Designing a small binder for a Beauveria translin family protein

The target, a translin family protein from Beauveria: MSQHSLLDPSIFSSLESKLEEETRIRDALTLILQRLERSVGAAQGLLTKVHSTPRASYPQLVTQLEAAVKDEAVIVAELNELASKHPYYKFRRPTCPCFTQRSPADL

The starting binder, 69 residues long: SEEIALLFFFHGLVLVERYLSDKGLKKKGYSPEDIYDLFEAIAKRYGSEELKKAFKEAFEELKKRAKAA

Backbone model:
């Protein structure tokens, strides 16, 4: 089924399209993870205000935290959606990139 | 939602652990009880008895560790 002549130009075009798609997915994952990191930092920064907030004002602090955590939950949902569409990237590790990425399509 | 309450829970535990490990924060008068009181307010807002119990148990354990240090 997947056996084509190695000289067939459509095989090379298909391989280029797969590599471009993998790059787009990796770039999208990177952007989502950067957004997540910033959102986590915002929530943690708000939490440290607990020590300078009177207890009567805690409901207001909880409201601010709620907004930050809701943003975080949305980002987590976007990450899960992208990962569920492209499960191949869940098994990749950045610690050995040059050796383990030769054959994602051979599986 | 339950996801939001769990995210609050995890963030609270991270901050309490920092106070257990960073004696400079204790010198500034920062208290883990402030975090506990905040999370009690959070648990009331979400009305989850399971999360309220889980948070209290985890916080009391971490508080005992802080007193032992």
């Amino acid at each position: 089924m997947s056996q084509h002549s190695l000289l067939d130009p459509s095989i090379f075009s298909s391989l280029e399209s797969k590599l471009e798609e993998e790059t787009r997915i990796r770039d999208a994952l990177t952007l989502i993870l950067q957004r997540l990191e910033r959102s986590v930092g915002a929530a943690q920064g708000l939490l440290t205000k607990v020590h300078s907030t009177p207890r009567a004002s805690y409901p207001q602090l909880v409201t601010q935290l709620e907004a930050a955590v809701k943003d975080e939950a949305v980002i987590v949902a976007e990450l899960n959606e992208l990962a569920s569409k492209h499960p191949y990237y869940k098994f990749r590790r950045p610690t050995c990139p040059c050796f383990t990425q030769r054959s994602p399509a051979d599986l | 939602s339950e996801e939001i309450a769990l995210l609050f829970f995890f963030h609270g535990l991270v901050l309490v652990e920092r106070y257990l490990s960073d004696k400079g924060l204790k010198k500034k008068g920062y208290s883990p009880e402030d975090i506990y009181d905040l999370f009690e307010a959070i648990a009331k807002r979400y009305g989850s008895e399971e999360l309220k119990k889980a948070f209290k148990e985890a916080f009391e354990e971490l508080k005992k560790r802080a007193k032992a240090a």

The site is mostly helical and runs from target Val40 to Val76, with Phe99 on a loop. Nonpolar residues such as Leu47, Val50, Val62 and Val69 lie among polar ones such as Gln44, His51, Arg55 and Glu66. The binder meets it with helices 1 and 3 and a loop.

Nothing here is measured in a lab: the structures and outcomes are all computed. Each round mutates the running best, initially the starting binder, and is compared with it. Mutations always name binder residues.

Round 1. Glu2 has no steady target contact, and Ile35 only grazes target Val50 and His51. Is Glu2Arg + Ile35Val predicted to bind more strongly or more weakly?

Result: Neither; it is about on par, and the running best stays. Arg2 finds no partner and Val35 grazes the same pair, so both positions seem peripheral here.

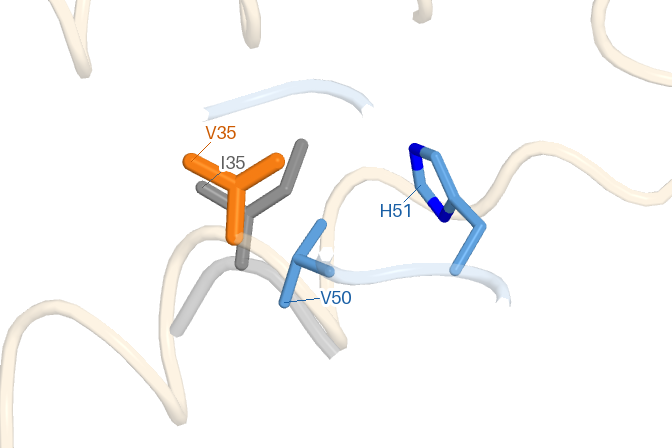
Ile35Val near target Val50 and His51, with the old side chain gray, the new one orange and target residues blue. Throughout, dashed lines are the polar contacts of just the one model drawn; the text goes by what most predictions agree on, which may be fewer bonds.

Round 2. Leu15 rests on target Leu47 and Thr48, and Leu38 on Val50, Tyr58 and Leu61. Is my colleague right that Leu15Phe + Leu38Ile should bind more poorly?

Result: Yes, predicted binding is weaker, and no reliable pose emerges. Both replacements are nonpolar, so shape may be the trouble, though either could be responsible.

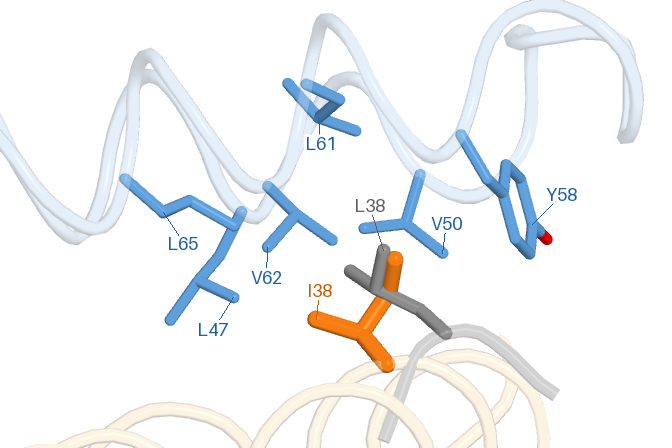
Leu38Ile among target Val50, Tyr58 and Leu61.

Round 3. Ile4 lies against target Val69 and Lys70, and Leu7 against Val69, Glu72 and Ala73. What is the predicted outcome of Ile4Asp + Leu7Val?

Result: A reduction, with the binder's placement uncertain. Adding a charge and shortening a side chain probably spoil the nonpolar cover over target Val69.

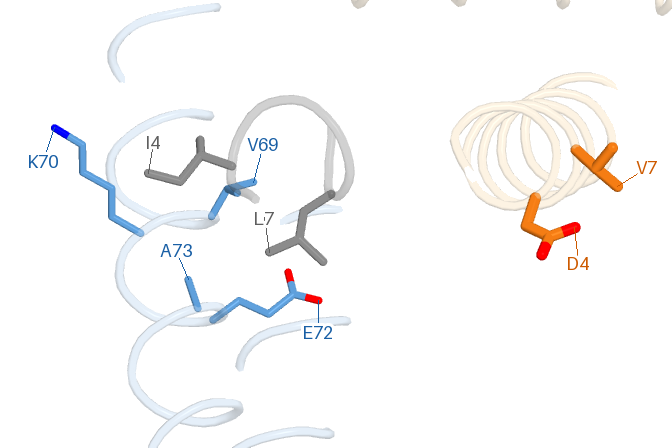
Ile4Asp + Leu7Val, overlaid on the earlier pose, by target Val69, Lys70, Glu72 and Ala73.

Round 4. Leu15 touches target Leu47 and Thr48, while Tyr46 hydrogen-bonds to target Glu66. Does Leu15Asn + Tyr46Leu weaken or strengthen modelled binding?

Result: It weakens it, leaving no dependable pose. Asparagine offers less nonpolar surface and leucine lacks tyrosine's hydroxyl; either loss might matter.

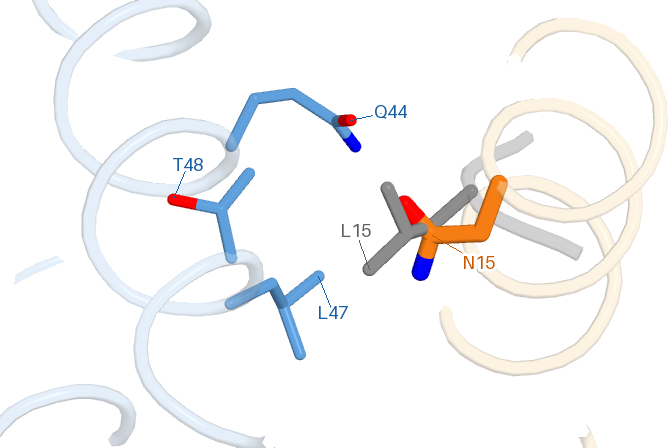
Leu15Asn, overlaid on the earlier pose, near target Gln44, Leu47 and Thr48.

Round 5. Tyr30, in the loop, leans on target His51, and Lys44 has no lasting contact. Any predicted benefit from Tyr30Glu + Lys44Glu?

Result: No benefit, no harm, and neither mutation is kept. Glu30 still touches target His51, suggesting that a ring is optional there, and Glu44 stays unengaged. Leu7 loses target Glu72, and His11 its backbone hydrogen bond with target Gln44, at no apparent net cost.

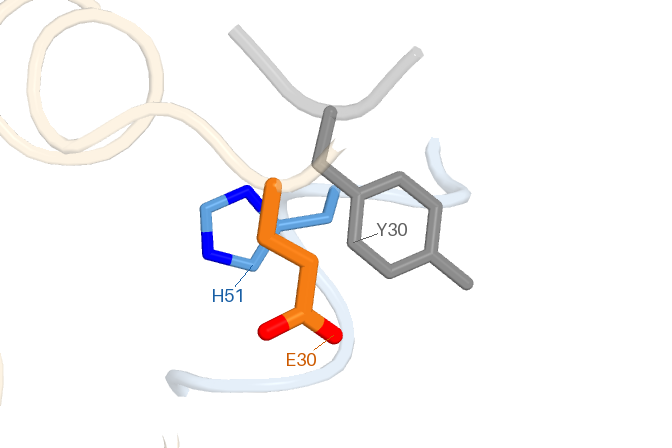
Tyr30Glu beside target His51.

Round 6. Asp34 touches target Val50, hydrogen-bonds to His51 and forms a salt bridge with Arg55. Ile42 sits on target Val62. Is Asp34Phe + Ile42Leu a stronger or weaker binder in the prediction?

Result: Weaker, with no trustworthy pose. Phenylalanine cannot replace the carboxylate's polar bonds, a plausible cause, although Leu42 may contribute.

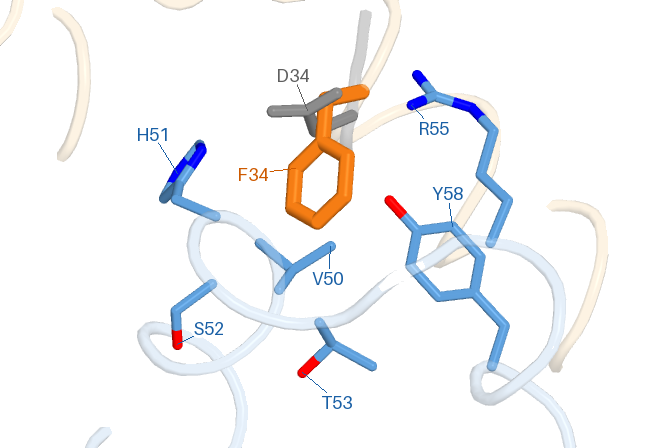
Asp34Phe, overlaid on the earlier pose, near target Val50, His51 and Arg55.

Round 7. Ala5 has no steady contact, and Leu15 lies on target Leu47 and Thr48. Is it true, as my colleague expects, that Ala5Leu + Leu15Tyr binds more poorly?

Result: No, it is predicted to bind far more strongly and becomes the running best. Tyr15 keeps leucine's contacts and also reaches target His51, taking over the packing and hydrogen bonding that binder Tyr19 supplied. Binder Arg18 gains a hydrogen bond to target Gln44. Since Leu5 makes no steady contact, Tyr15 is the likelier cause, but it is not tested alone.

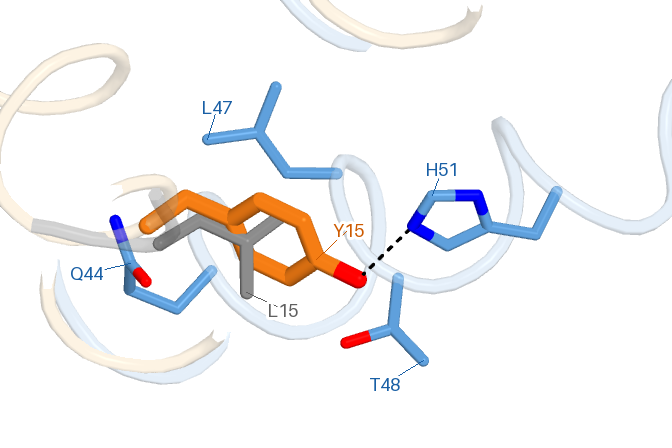
Leu15Tyr by target Gln44, Leu47, Thr48 and His51, with the old binder overlaid on the new pose.

Round 8. Leu13 has no regular partner, while Asp34 bonds to target His51 and Arg55. What does the prediction give for Leu13Arg + Asp34Phe?

Result: A large reduction. Phe34 touches target Val50 and His51 but makes neither polar bond, and binder Asp37 loses its packing against Arg55. This fits a need for the carboxylate, though Arg13, still unengaged, could disturb the binder itself.

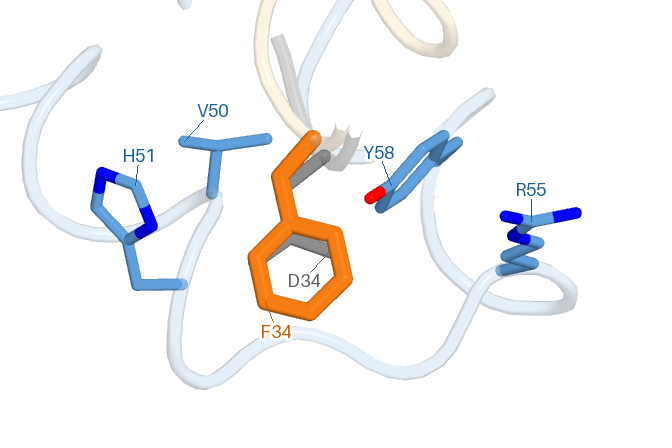
Asp34Phe among target Val50, His51, Arg55 and Tyr58.

Round 9. Phe10 contacts target Phe99, and Tyr15 spans target Leu47, Thr48 and His51. Does Phe10Asn + Tyr15His weaken or strengthen computed binding?

Result: Neither; it holds steady, and the running best is unchanged. Asn10 loses target Phe99, and Arg18 its bond to target Gln44. His15 still touches Leu47 and Thr48 and hydrogen-bonds to His51, so another polar ring apparently serves.

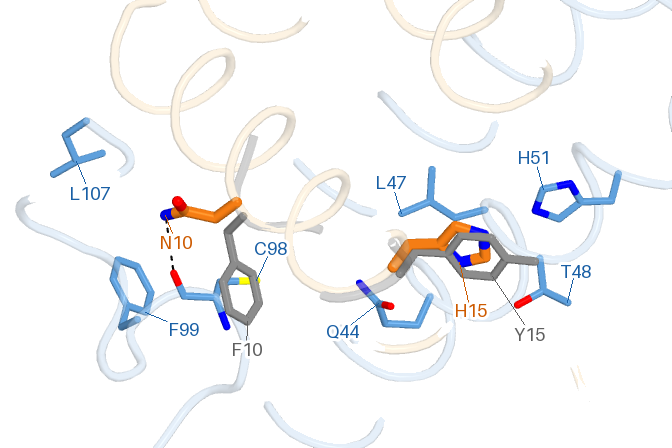
Phe10Asn + Tyr15His with target Leu47, Thr48, His51 and Phe99.

Round 10. Phe8 covers target Leu65, Glu66 and Val69, whereas Leu13 has no steady contact. Any expected binding benefit from Phe8Trp + Leu13Tyr?

Result: None; the pair is a liability. Trp8 touches the same three residues, Tyr13 stays unengaged, and binder Phe39 gains target Leu47. These contacts do not explain the decline.

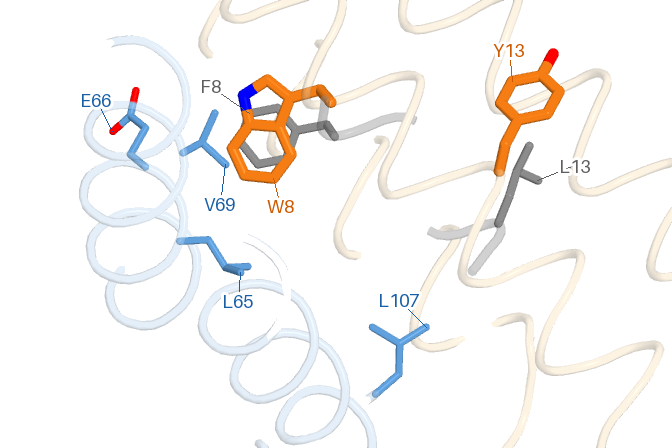
Phe8Trp + Leu13Tyr with target Leu65, Glu66, Val69 and Leu107.

Round 11. His11 nestles against target Val40 and Ala43 and hydrogen-bonds to Gln44 and Glu72. Asp34 bonds to target His51 and Arg55. Is His11Ala + Asp34Met predicted to be stronger or weaker?

Result: Much weaker, and the pose is unresolved. Two sets of polar side-chain bonds become impossible at once, a likely reason, but their shares cannot be separated.

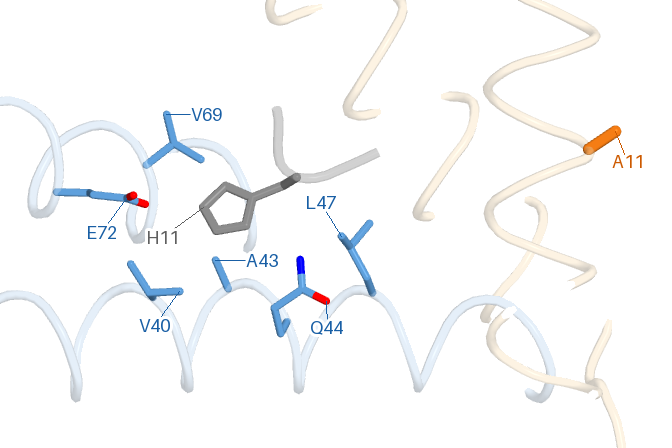
His11Ala, overlaid on the earlier pose, among target Val40, Ala43, Gln44 and Glu72.

Round 12. Glu3 has no steady contact, and Gly12 just brushes target Leu47. My colleague thinks Glu3Met + Gly12Phe will bind more poorly; does the prediction agree?

Result: No, modelled binding is stronger, and this is the new running best. Met3 extends the nonpolar interface to target Ala73 and Val76. Phe12 has no steady target contact but might stabilize the binder, so credit is uncertain. Binder Tyr19 and Ile35 now rest on target His51, Tyr15 trades packing on His51 for Gln44, and Asp34 leaves target Val50.

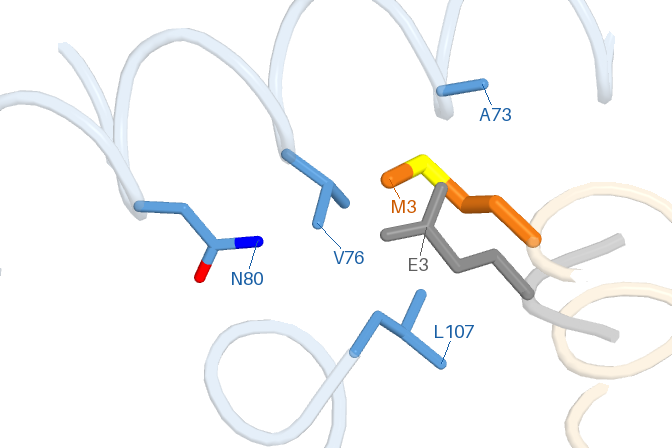
Glu3Met near target Ala73 and Val76.

Round 13. Val14 touches target Gln44, and Phe39 touches target Leu47. What is the computed outcome of Val14Ser + Phe39Leu?

Result: A large drop, without a credible pose. Both side chains shrink, perhaps loosening the interface or the binder's own core.

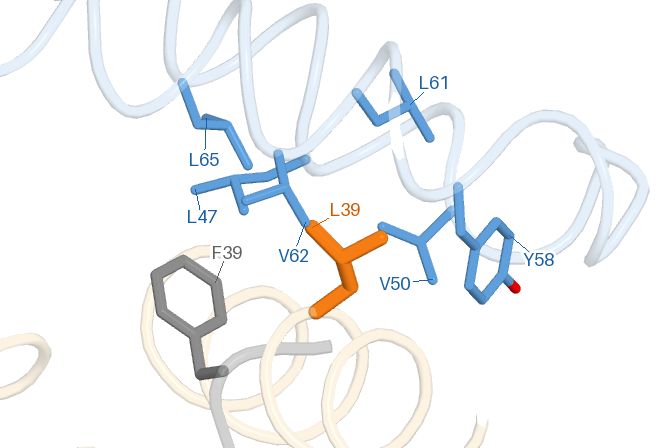
Phe39Leu near target Leu47, Val50 and Leu65.

Round 14. Phe8 lies over target Leu65, Glu66 and Val69. Tyr15 touches target Gln44, Leu47 and Thr48 and hydrogen-bonds to His51. Does Phe8Ile + Tyr15Phe weaken or strengthen predicted binding?

Result: It weakens it greatly. Ile8 loses Glu66, and Phe15 loses Gln44 and the His51 bond. Binder Asp34 loses its hydrogen bonds to target His51 and Tyr58, and Tyr19 leaves His51, while Tyr30 gains target Thr48. Alongside round 9, this suggests that position 15 benefits from a hydrogen-bonding ring, though Ile8 may share the blame.

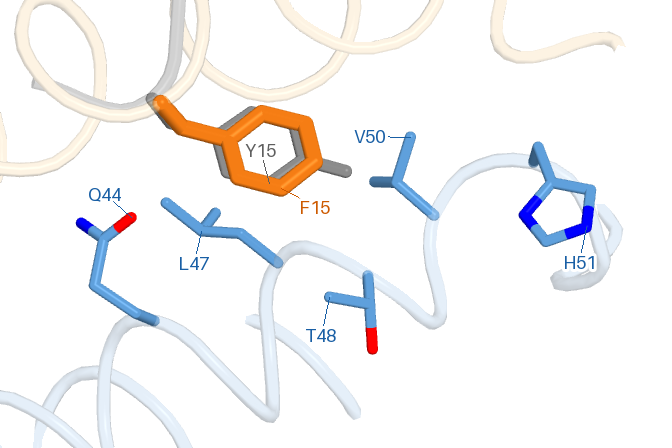
Tyr15Phe by target Gln44, Leu47, Thr48 and His51.

Round 15. Phe10 contacts target Val40 and Phe99, and Leu38 sits among target Val50, Tyr58 and Leu61. Any modelled benefit from Phe10Leu + Leu38Met?

Result: No, it does harm. Leu10 merely skims Phe99, Met38 adds target Val62, and binder Val14 and Tyr15 lose target Gln44 amid other shifts. Since round 9 tolerated losing Phe10, a poorer fit of Met38 is plausible, although that round used an earlier design.

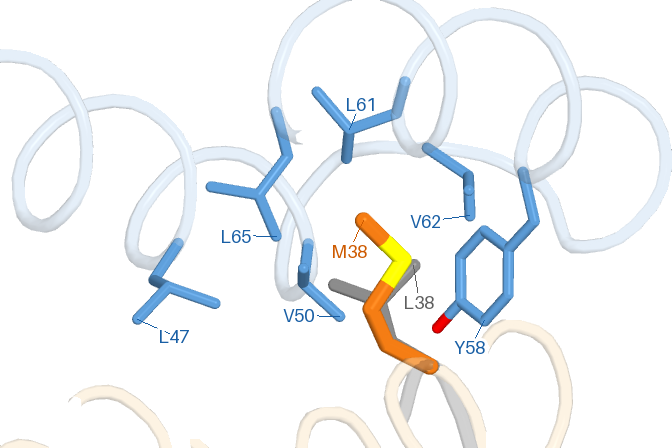
Leu38Met among target Val50, Tyr58, Leu61 and Val62.

Round 16. Tyr30 touches target His51. Arg45 lies on target Val62, hydrogen-bonds to Thr63 and the Pro59 backbone, and forms a salt bridge with Glu66. Should Tyr30Leu + Arg45Ser be stronger or weaker in the prediction?

Result: Far weaker, with no convincing pose. Serine is too short and uncharged to take arginine's role. Position 30 accepted glutamate earlier, making Ser45 the main suspect.

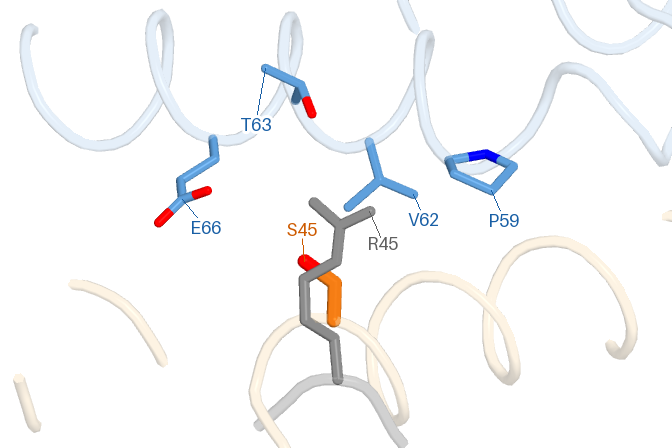
Arg45Ser by target Pro59, Val62, Thr63 and Glu66.

Round 17. Met3 rests on target Ala73 and Val76, and Phe8 on Leu65, Glu66 and Val69. Is my colleague correct to expect poorer binding from Met3Glu + Phe8Met?

Result: Yes, predicted binding is much poorer. Glu3 only grazes Ala73, and binder Leu7, Tyr15 and Tyr19 each lose a contact. Met8 keeps phenylalanine's partners but lacks its flat, rigid ring. Both mutations may contribute.

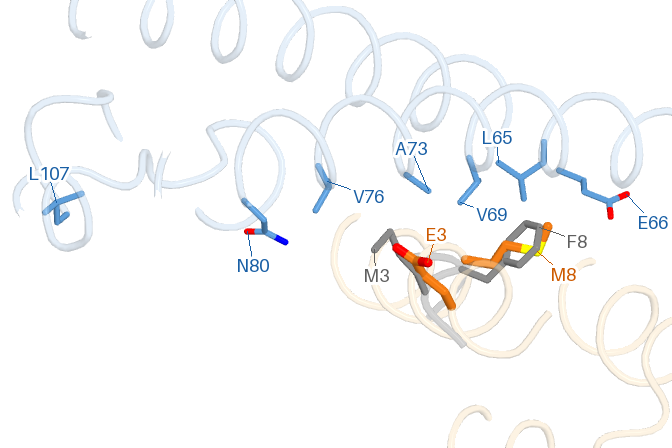
Met3Glu + Phe8Met with target Leu65, Glu66, Val69, Ala73 and Val76.

The overall best comes from round 12 and carries Glu3Met + Ala5Leu + Gly12Phe + Leu15Tyr. It is predicted to bind far better than the start, with a confidently modelled interface.

Its sequence: SEMILLLFFFHFLVYVERYLSDKGLKKKGYSPEDIYDLFEAIAKRYGSEELKKAFKEAFEELKKRAKAA

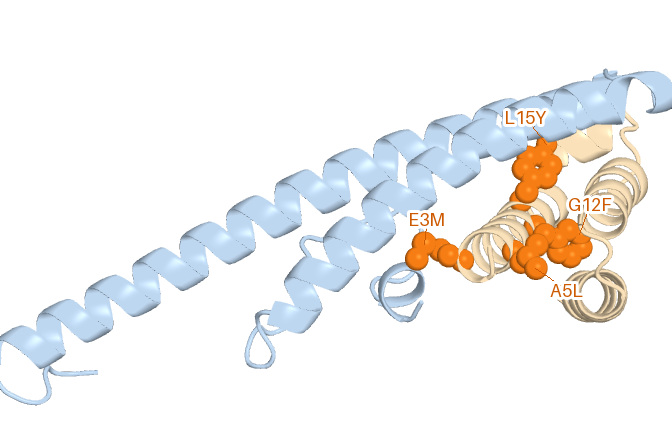
The final complex, with the target pale blue, the binder pale orange and the mutated side chains as orange spheres.

What does this target want? Because mutations come in pairs, each preference is an inference. The predictions favor nonpolar Met3, Ile4, Leu7 and Phe8 along target Leu65 to Val76, and Leu38, Phe39 and Ile42 over target Leu47 to Val62. They favor tyrosine or histidine at binder position 15, able to cover target Leu47 while hydrogen-bonding to His51. They also favor retaining the polar anchors: binder His11 for target Gln44 and Glu72, Asp34 for His51 and Arg55, and Arg45 and Tyr46 for Glu66.

Binder positions 2, 30, 35 and 44 look more forgiving. The predictions discourage replacing Asp34 with a nonpolar residue, shortening His11 or Arg45, or putting acids at positions 3 and 4. Even swaps that preserve hydrophobicity deserve caution at Phe8 and Leu38, where every variant tried fares worse.